# A nanobody against a DUF6894 protein, mutant by mutant

The starting design was a nanobody modelled against a DUF6894 domain-containing protein from Sphingomonadaceae, lying across helical, strand and loop residues.

Target: MALYYFHLHECGQALEDLEGVECASLDEALEIARANARDVMIGELRQGKLCFNWSISVADASAQEVARLRFRDAVTIT

Starting nanobody: QVQLVETGGGLVQPGGSLRLSCTASGFTVSTYSMTWYRQAPGKQRELVAVIWSVGSHTNYTDSVRGRFTISRDNTKNMVYLQMNSLKPEDTAVYYCNVFGTDSWGQGTQVTVSS

Backbone model:
């Protein structure tokens, strides 16, 4: 288990995660970020909109960004 | 019918504390990511805090980190914002909301002044 931090970004502004989440792997951390991104987009779609301006930066305990998930990366557009 | 009712605002001196409450009806707060926003006079509504549905972790804007804590009580279907070390800059109407929606309540006024 390792501690991962999920920082929310929009247009250069950030909301920091100070607590972190214990995950078994980076893959688990990315699934959490994808699920949360999808939940937000579901709410937007019910109101007839979809904003792709959000992203989640995944950082490890060394404060190093190890992945970045744009909300558009949480879905497949076909 | 989905409703969110914010309470707990008031007038407080700098350095003081307040606890805001958000009572939800018509949906279950544990299944959604919940937010607090605030809007000061003449300013845009800004996102202050998030509690995420998956993982239940939290995010805070820089100006409130270390001072504010978002939480929820799933048995009471409520969301809270504990505000400590309040500053005049925190003066605003505070709104809770489901992240991603525009279903705003009346909010609760917080005024921090000496």
């Amino acid at each position: 288990m390792a501690l991962y931090y999920f920082h929310l970004h929009e247009c250069g502004q950030a909301l920091e995660d100070l607590e972190g989440v214990e995950c078994a792997s980076l893959d688990e951390a990315l699934e959490i970020a994808r699920a949360n991104a999808r939940d937000v987009m579901i709410g937007e779609l019910r109101q007839g909109k979809l904003c792709f301006n959000w992203s989640i930066s995944v950082a490890d305990a060394s404060a190093q960004e190890v992945a970045r998930l744009r909300f558009r990366d949480a879905v497949t557009i076909t | 019918q989905v409703q969110l009712v914010e309470t707990g605002g008031g007038l407080v001196q700098p350095g003081g504390s307040l606890r805001l409450s958000c009572t939800a009806s018509g949906f279950t707060v544990s299944t959604y990511s919940m937010t607090w926003y605030r809007q000061a006079p003449g300013k845009q509504r800004e996102l202050v805090a998030v509690i995420w549905s998956v993982g239940s972790h939290t995010n805070y804007t820089d100006s409130v980190r270390g001072r504010f804590t978002i939480s929820r009580d799933n048995t009471k279907n409520m969301v809270y914002l504990q505000m400590n070390s309040l500053k005049p800059e925190d003066t605003a109407v505070y709104y809770c909301n489901v992240f991603g929606t525009d279903s705003w309540g009346q909010g609760t006024q917080v005024t921090v002044s000496s």

Numbering is sequential along each chain, not by an antibody scheme. All structures and binding effects here were computed, and none was measured.

The binder's CDR2 loop spanned the site, from target N36 and D39 on the helical side to target L15 and E16 on a strand. Binder W52 and F99 shared a hydrophobic patch around target L8 and V40, while CDR3 reached target Q47. Each mutant was compared with the baseline, the best design up to that point.

## CDR2 and the nearby CDR1

The first mutant changed W to N at position 52, S to R at 53 and T to S at 101. The tryptophan had rested on target L8, N36 and V40, the serine hydrogen-bonded to target N36 and D39, and the threonine touched target G43. It ranked far lower. No reliable pose emerged, perhaps because the large central ring was gone.

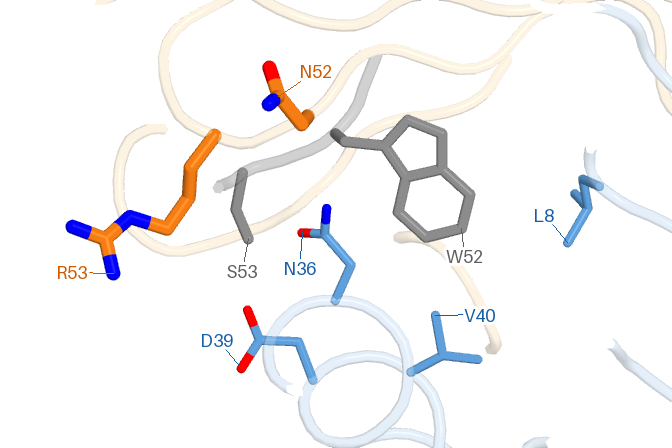
S to R at 53 and W to N at 52, overlaid on the earlier pose near target L8, N36, D39 and V40, with old side chains gray, new ones orange and target residues blue. Each close-up shows one of several predicted models, with close polar atoms joined by dashes; the description keeps to bonds found in a majority of the models.

Next came N to W at position 59, where asparagine had hydrogen-bonded to the backbone of target F6 and L15. This was predicted to be strongly deleterious. The binder could not be placed with confidence, suggesting too little room for tryptophan.

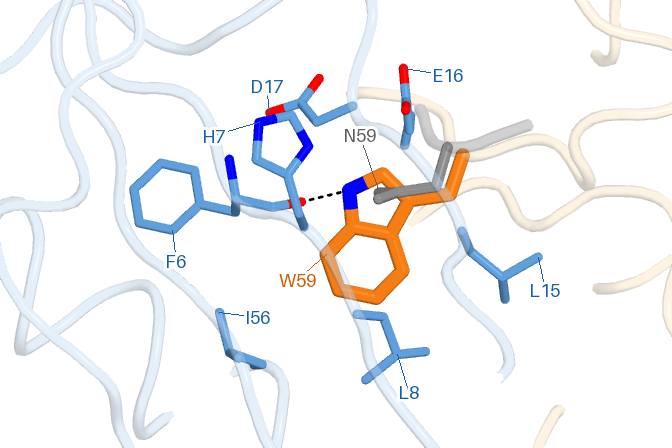
N to W at 59, beside target F6, L8, L15 and D17.

Another mutant combined S to R at position 53, T to S at 58 and S to P at 103. The old residues had, respectively, hydrogen-bonded to target N36 and D39, hydrogen-bonded to target E19, and grazed target Q47. It ranked higher, and all three mutations entered the baseline. Binder R53 formed a salt bridge with target D39, S58 made a backbone hydrogen bond to target E19, and P103 had no lasting contact. The charge pair was a plausible cause, though it was not isolated.

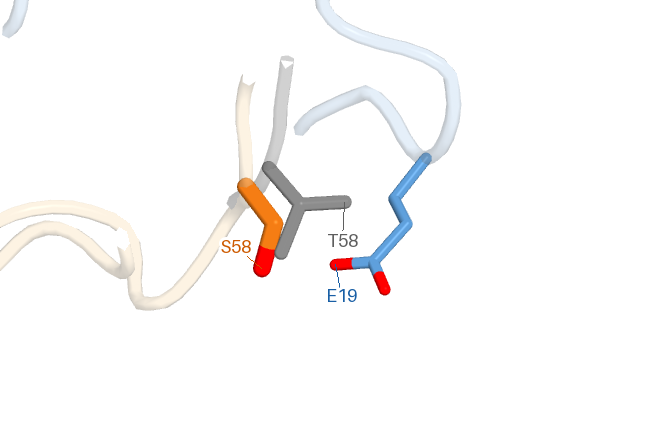
T to S at 58, beside target E19.

In CDR1, Y to R at position 32 replaced a tyrosine with no stable target contact. The mutation was computed to be favorable and was kept. Oddly, the arginine sat near target R46, another positive charge. Elsewhere, binder V54 gained packing on target N36, and F99 on target L8 and W54, so the benefit may have come from a shift in seating.

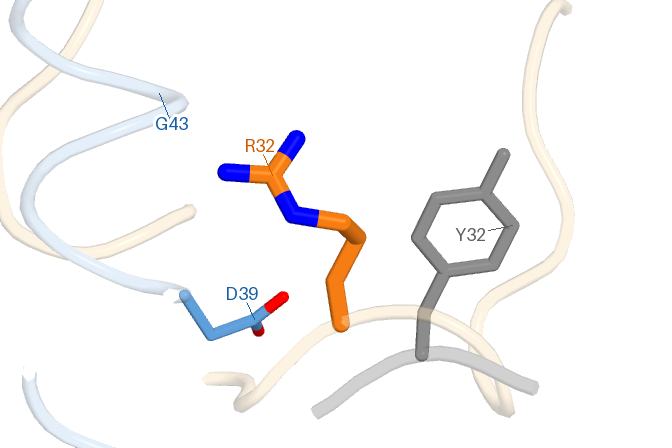
Y to R at 32, with target D39 and G43.

## The hydrophobic patch and its helical border

The next mutant carried R to N at position 53, F to Y at 99 and D to A at 102. The arginine had paired with target D39, the phenylalanine covered target L8, V40 and W54, and the aspartate made a backbone hydrogen bond to target Q47. The trio was predicted to weaken binding greatly. The salt bridge and the Q47 bond vanished, and the more polar Y99 missed target L8. Any of these losses could have mattered.

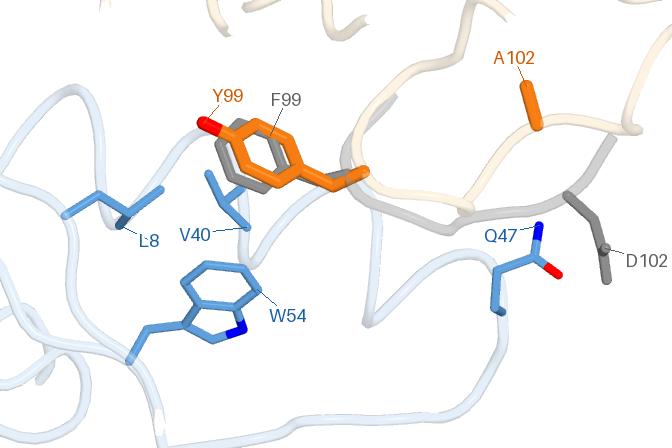
F to Y at 99 and D to A at 102, with target L8, V40, Q47 and W54.

S to G at position 58, which by now only brushed target E16, D17 and L18, came with F to P at 99 on the patch and D to L at 102 beside target Q47. The result was computed to be highly unfavorable. Binder P99 retained only target V40, and L102 made no steady contact. Proline was probably too small to replace the ring.

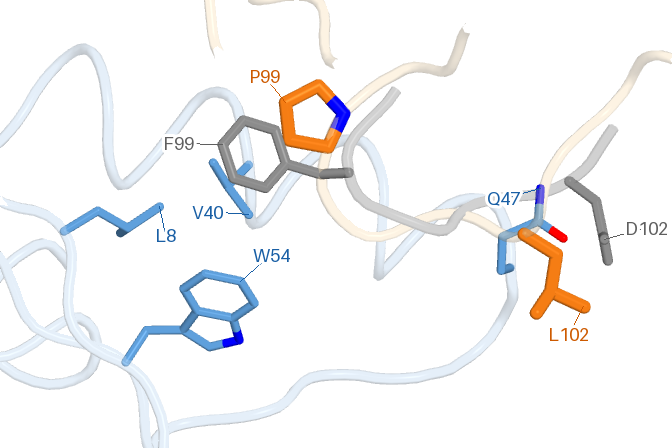
F to P at 99 and D to L at 102, with target L8, V40, Q47 and W54.

W to Q at position 52, the other ring on the patch, was paired with S to K at the lightly engaged position 58. This mutant ranked much lower. Binder Q52 hydrogen-bonded to target N36 and K58 formed a salt bridge with target E19, but position 52 lost target L8 and V40. New polar contacts apparently could not repay the lost hydrophobic burial.

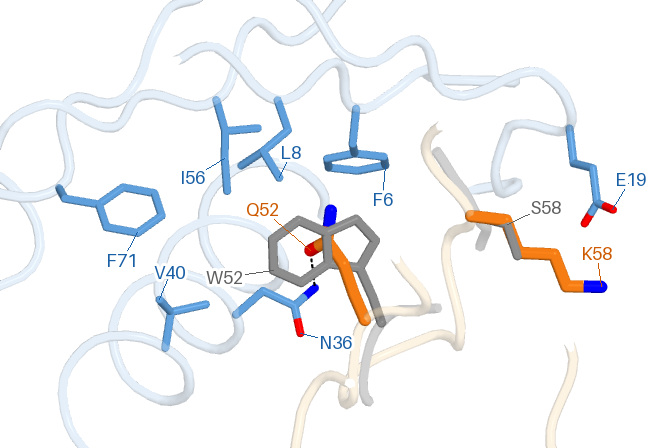
W to Q at 52 and S to K at 58, with target L8, E19, N36 and V40.

V to S at position 54 altered a residue that lay against target I32 and N36, with a backbone hydrogen bond to the latter. On its own, it was predicted to be very harmful. Serine only skimmed target A35 and N36, and binder F99 and D102 lost contacts too. The valine may have steadied the whole pose.

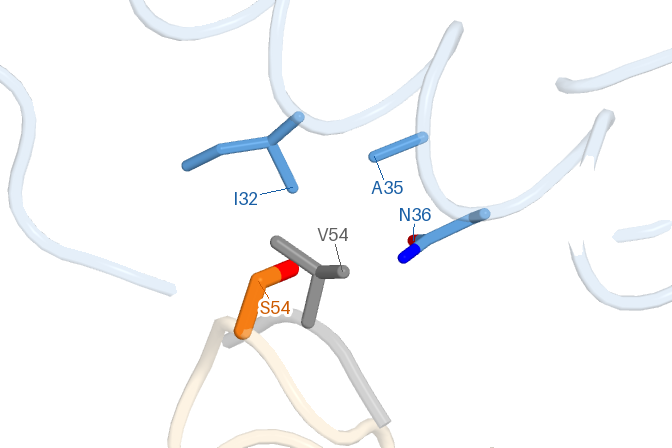
V to S at 54, beside target I32, A35 and N36.

F to M at position 99 and D to Y at 102 revisited the contacts with the patch and target Q47. Together they were computed to be strongly unfavorable. Methionine reached target V40 and W54 but not L8, and tyrosine hardly met target Q47. A flexible chain may have covered the patch less well than a flat ring.

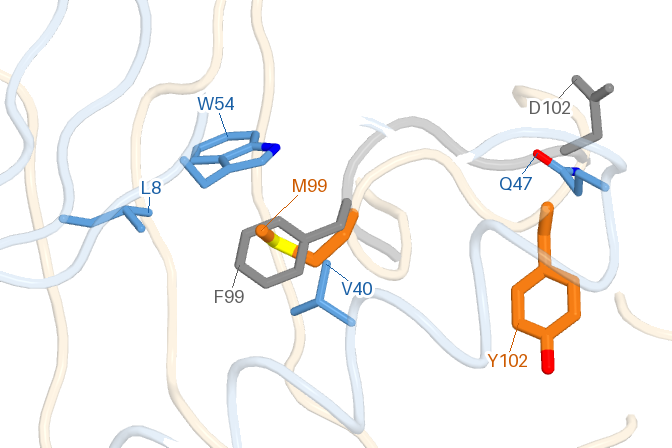
F to M at 99 and D to Y at 102, with target L8, V40, Q47 and W54.

## Along the target strand

R to Y at position 53, N to S at 59 and F to L at 99 replaced the partners of target D39, the strand backbone and the patch. A large weakening of binding was predicted. Binder Y53 touched target D39 without a salt bridge, S59 lacked the backbone hydrogen bonds, and L99 missed target L8. Their separate effects could not be told apart.

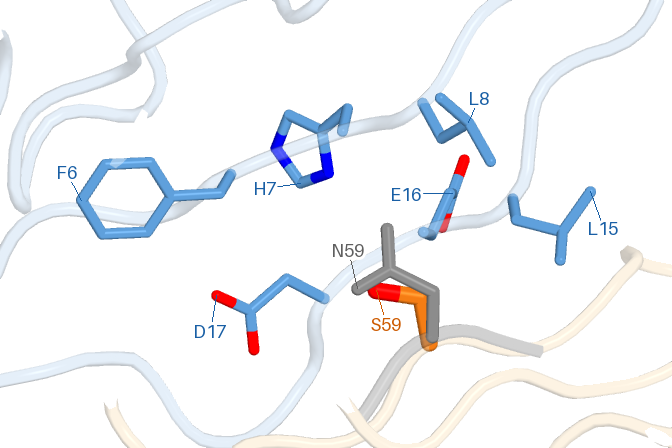
N to S at 59, with target F6, L15, E16 and D17.

Then came V to Y at position 50, T to V at 101 and D to T at 102. The valine had lightly touched target L8 and L15, the threonine lay on target E44 and Q47, and the aspartate bonded to that same glutamine. The mutant ranked far lower. Crowding by tyrosine was conceivable, but without a dependable pose there were no contacts to show it.

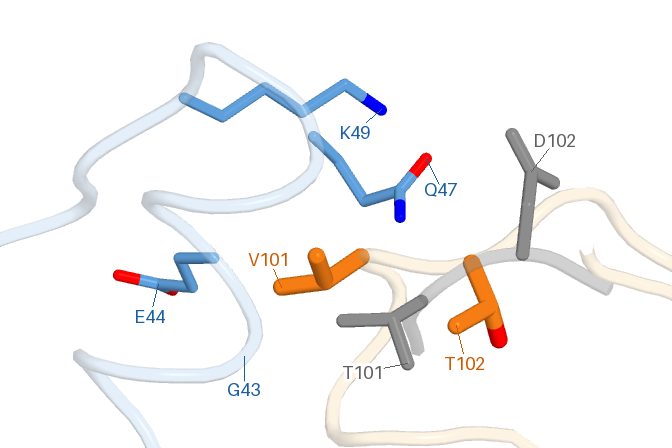
T to V at 101 and D to T at 102, with target G43, E44, Q47 and K49.

T to H at position 31, which had no regular target partner, accompanied N to Y at 59, against the target backbone. The pair was predicted to be highly deleterious. Binder H31 stayed unengaged, while Y59 lay on target L8, L15 and D17. Target E16 lost its backbone hydrogen bond with binder Y60 and its salt bridge with binder R65, as if the bulky ring had pried the framework away.

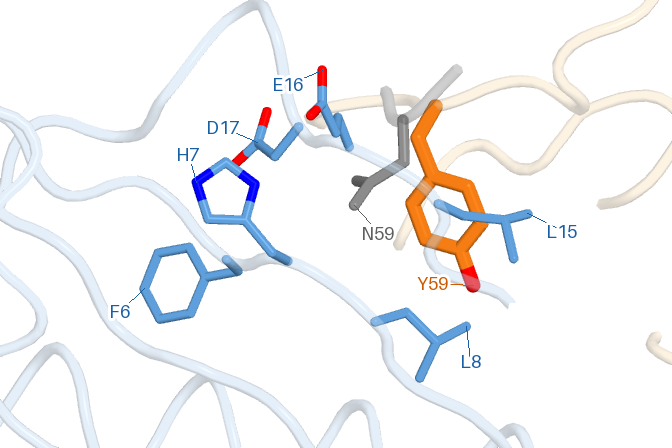
N to Y at 59, with target L8, L15, E16 and D17.

## Around the rim and into the center

R to Y at position 32 and S to T at 58 restored starting residues, alongside D to E at 102. The outgoing residues had been near target R46, brushing target E16 to L18, and bonded to target Q47. This combination was computed to be very unfavorable. Binder T58 regained its hydrogen bond to target E19, but E102 lost target Q47. The V54 and F99 packing that had arrived with binder R32 also disappeared, consistent with an indirect role for that arginine.

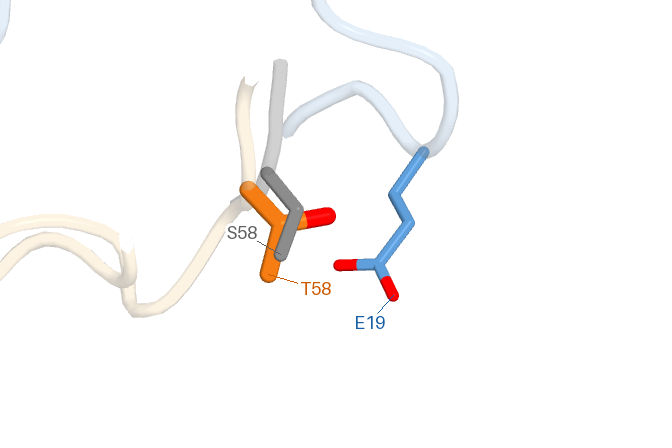
S to T at 58, beside target E19.

W to F at position 52, on target L8, N36 and V40, was combined with D to E at 102, beside target Q47. The mutant ranked far below the baseline. Phenylalanine kept the same partners, but E102 had none, and binder V54 and F99 lost packing. Either the smaller ring or the longer acid could have unsettled the fit.

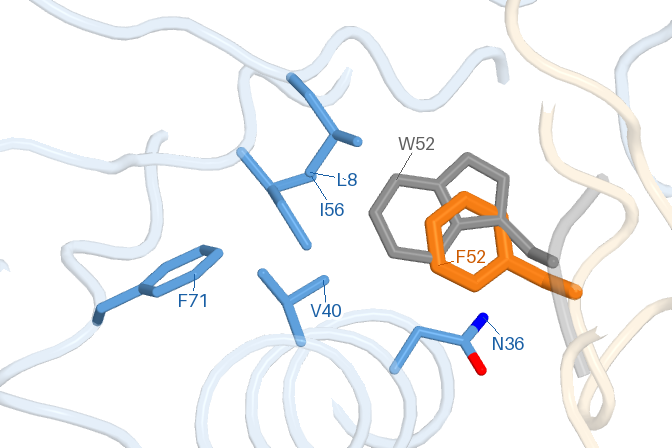
W to F at 52, with target L8, N36, V40 and I56.

R to Y at position 32 and R to G at 53 exchanged the arginines near target R46 and D39. This was predicted to be very harmful. Glycine made no stable contact, and binder V54 and F99 again lost packing. Binder S33 picked up a hydrogen bond to target D39, seemingly too little compensation.

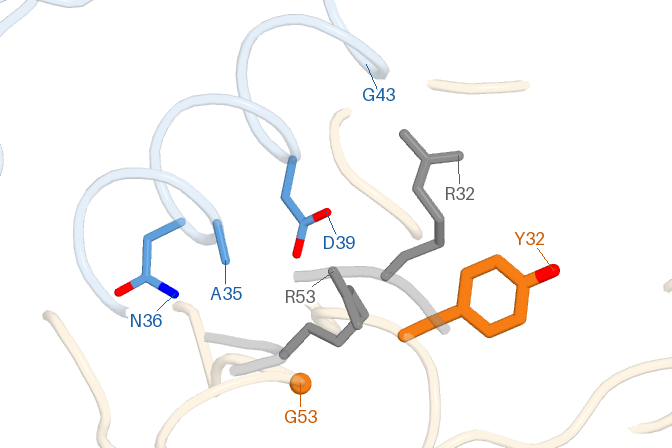
R to G at 53 and R to Y at 32, with target A35, N36, D39 and G43.

P to S at position 103 reverted a residue with no persistent contact. The change was predicted to be neutral, and proline stayed in the baseline. Serine grazed target Q47, while binder D102 traded its bond to that residue for a salt bridge with target K49. CDR3 seemed able to adopt comparable arrangements.

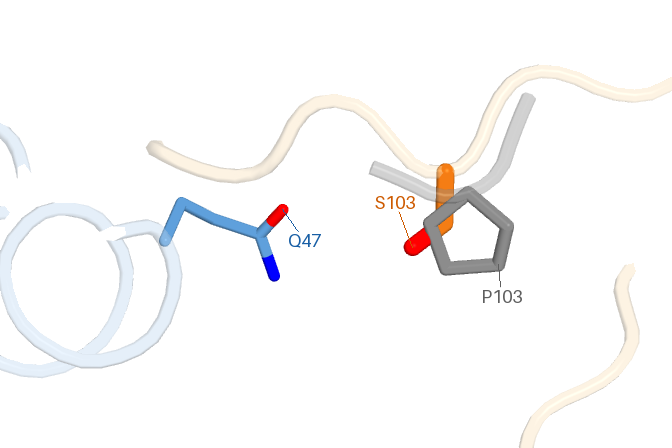
P to S at 103, near target Q47.

## CDR3 and the other loops

N to A at position 59 replaced the side chain bonded to the backbone of target F6 and L15, while G to H at 100 changed a residue with no steady partner. The pair was predicted to strengthen binding and joined the baseline. Alanine gave up those hydrogen bonds but still nestled against target L15, E16 and D17, and histidine only brushed target K49 and W54. Binder V50 gained packing on target L15, and W52 on target I56. A small nonpolar residue may have let the surfaces settle closer, although neither mutation was tested alone.

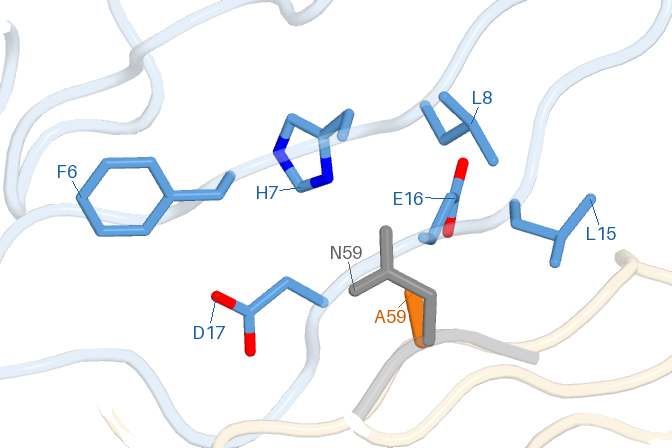
N to A at 59, with target F6, L15, E16 and D17.

D to N at position 102 removed the charge from the residue bonded to target Q47. It ranked about level, so aspartate remained. Asparagine preserved the backbone hydrogen bond, suggesting that shape mattered more here than charge.

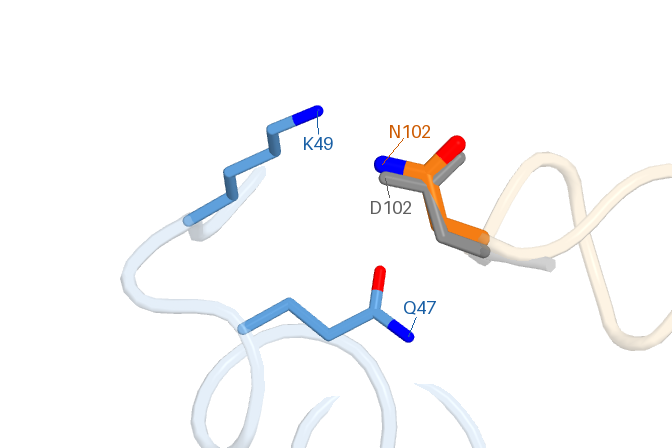
D to N at 102, with target Q47 and K49.

R to L at position 32, R to S at 53 and D to Q at 102 changed the residues facing target R46, D39 and Q47. The set was computed to be strongly unfavorable. Serine offered target D39 a hydrogen bond in place of the salt bridge, and the other two made no lasting contact. Binder W52 also lost target I56, so several losses probably added up.

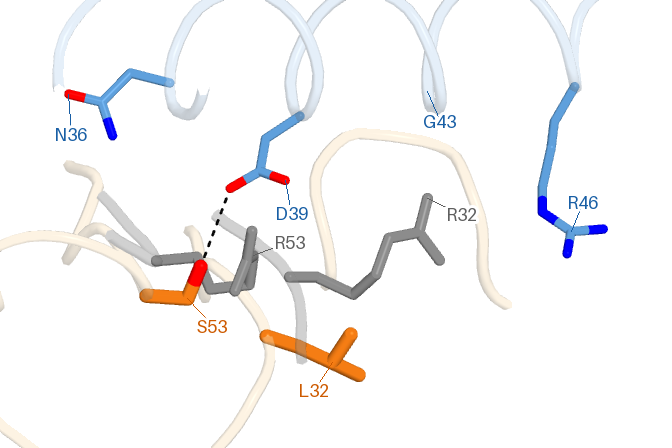
R to S at 53 and R to L at 32, with target N36, D39, G43 and R46.

## The whole interface

The best design overall ranked far higher than the start, with a confidently predicted interface. It carried Y to R at position 32, S to R at 53, T to S at 58, N to A at 59, G to H at 100 and S to P at 103.

Final nanobody: QVQLVETGGGLVQPGGSLRLSCTASGFTVSTRSMTWYRQAPGKQRELVAVIWRVGSHSAYTDSVRGRFTISRDNTKNMVYLQMNSLKPEDTAVYYCNVFHTDPWGQGTQVTVSS

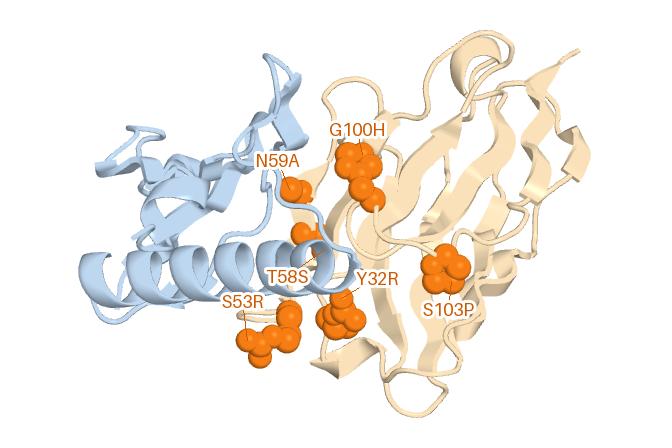
The final complex, with the target pale blue, the binder pale orange and side chains that differ from the start as orange spheres.

For this target, the predictions favored a hydrophobic center: binder W52 on target L8 and I56, F99 on target L8, V40 and W54, and V54 on target I32, A35 and N36. Every mutant that replaced one of these ranked far lower, though only the valine was changed alone. Along the strand, they favored a compact residue at position 59, with alanine ranking best in the company of H100, and binder Y60 and R65 left free to hold target E16.

At the edges, the predictions favored arginine at 53 opposite target D39, arginine at 32 for a probably indirect benefit, and aspartate or asparagine at 102 beside target Q47. Position 103 accepted proline or serine. They argued against bulky aromatics at 59, serine at 54, and giving up central hydrophobic packing in exchange for extra polar contacts.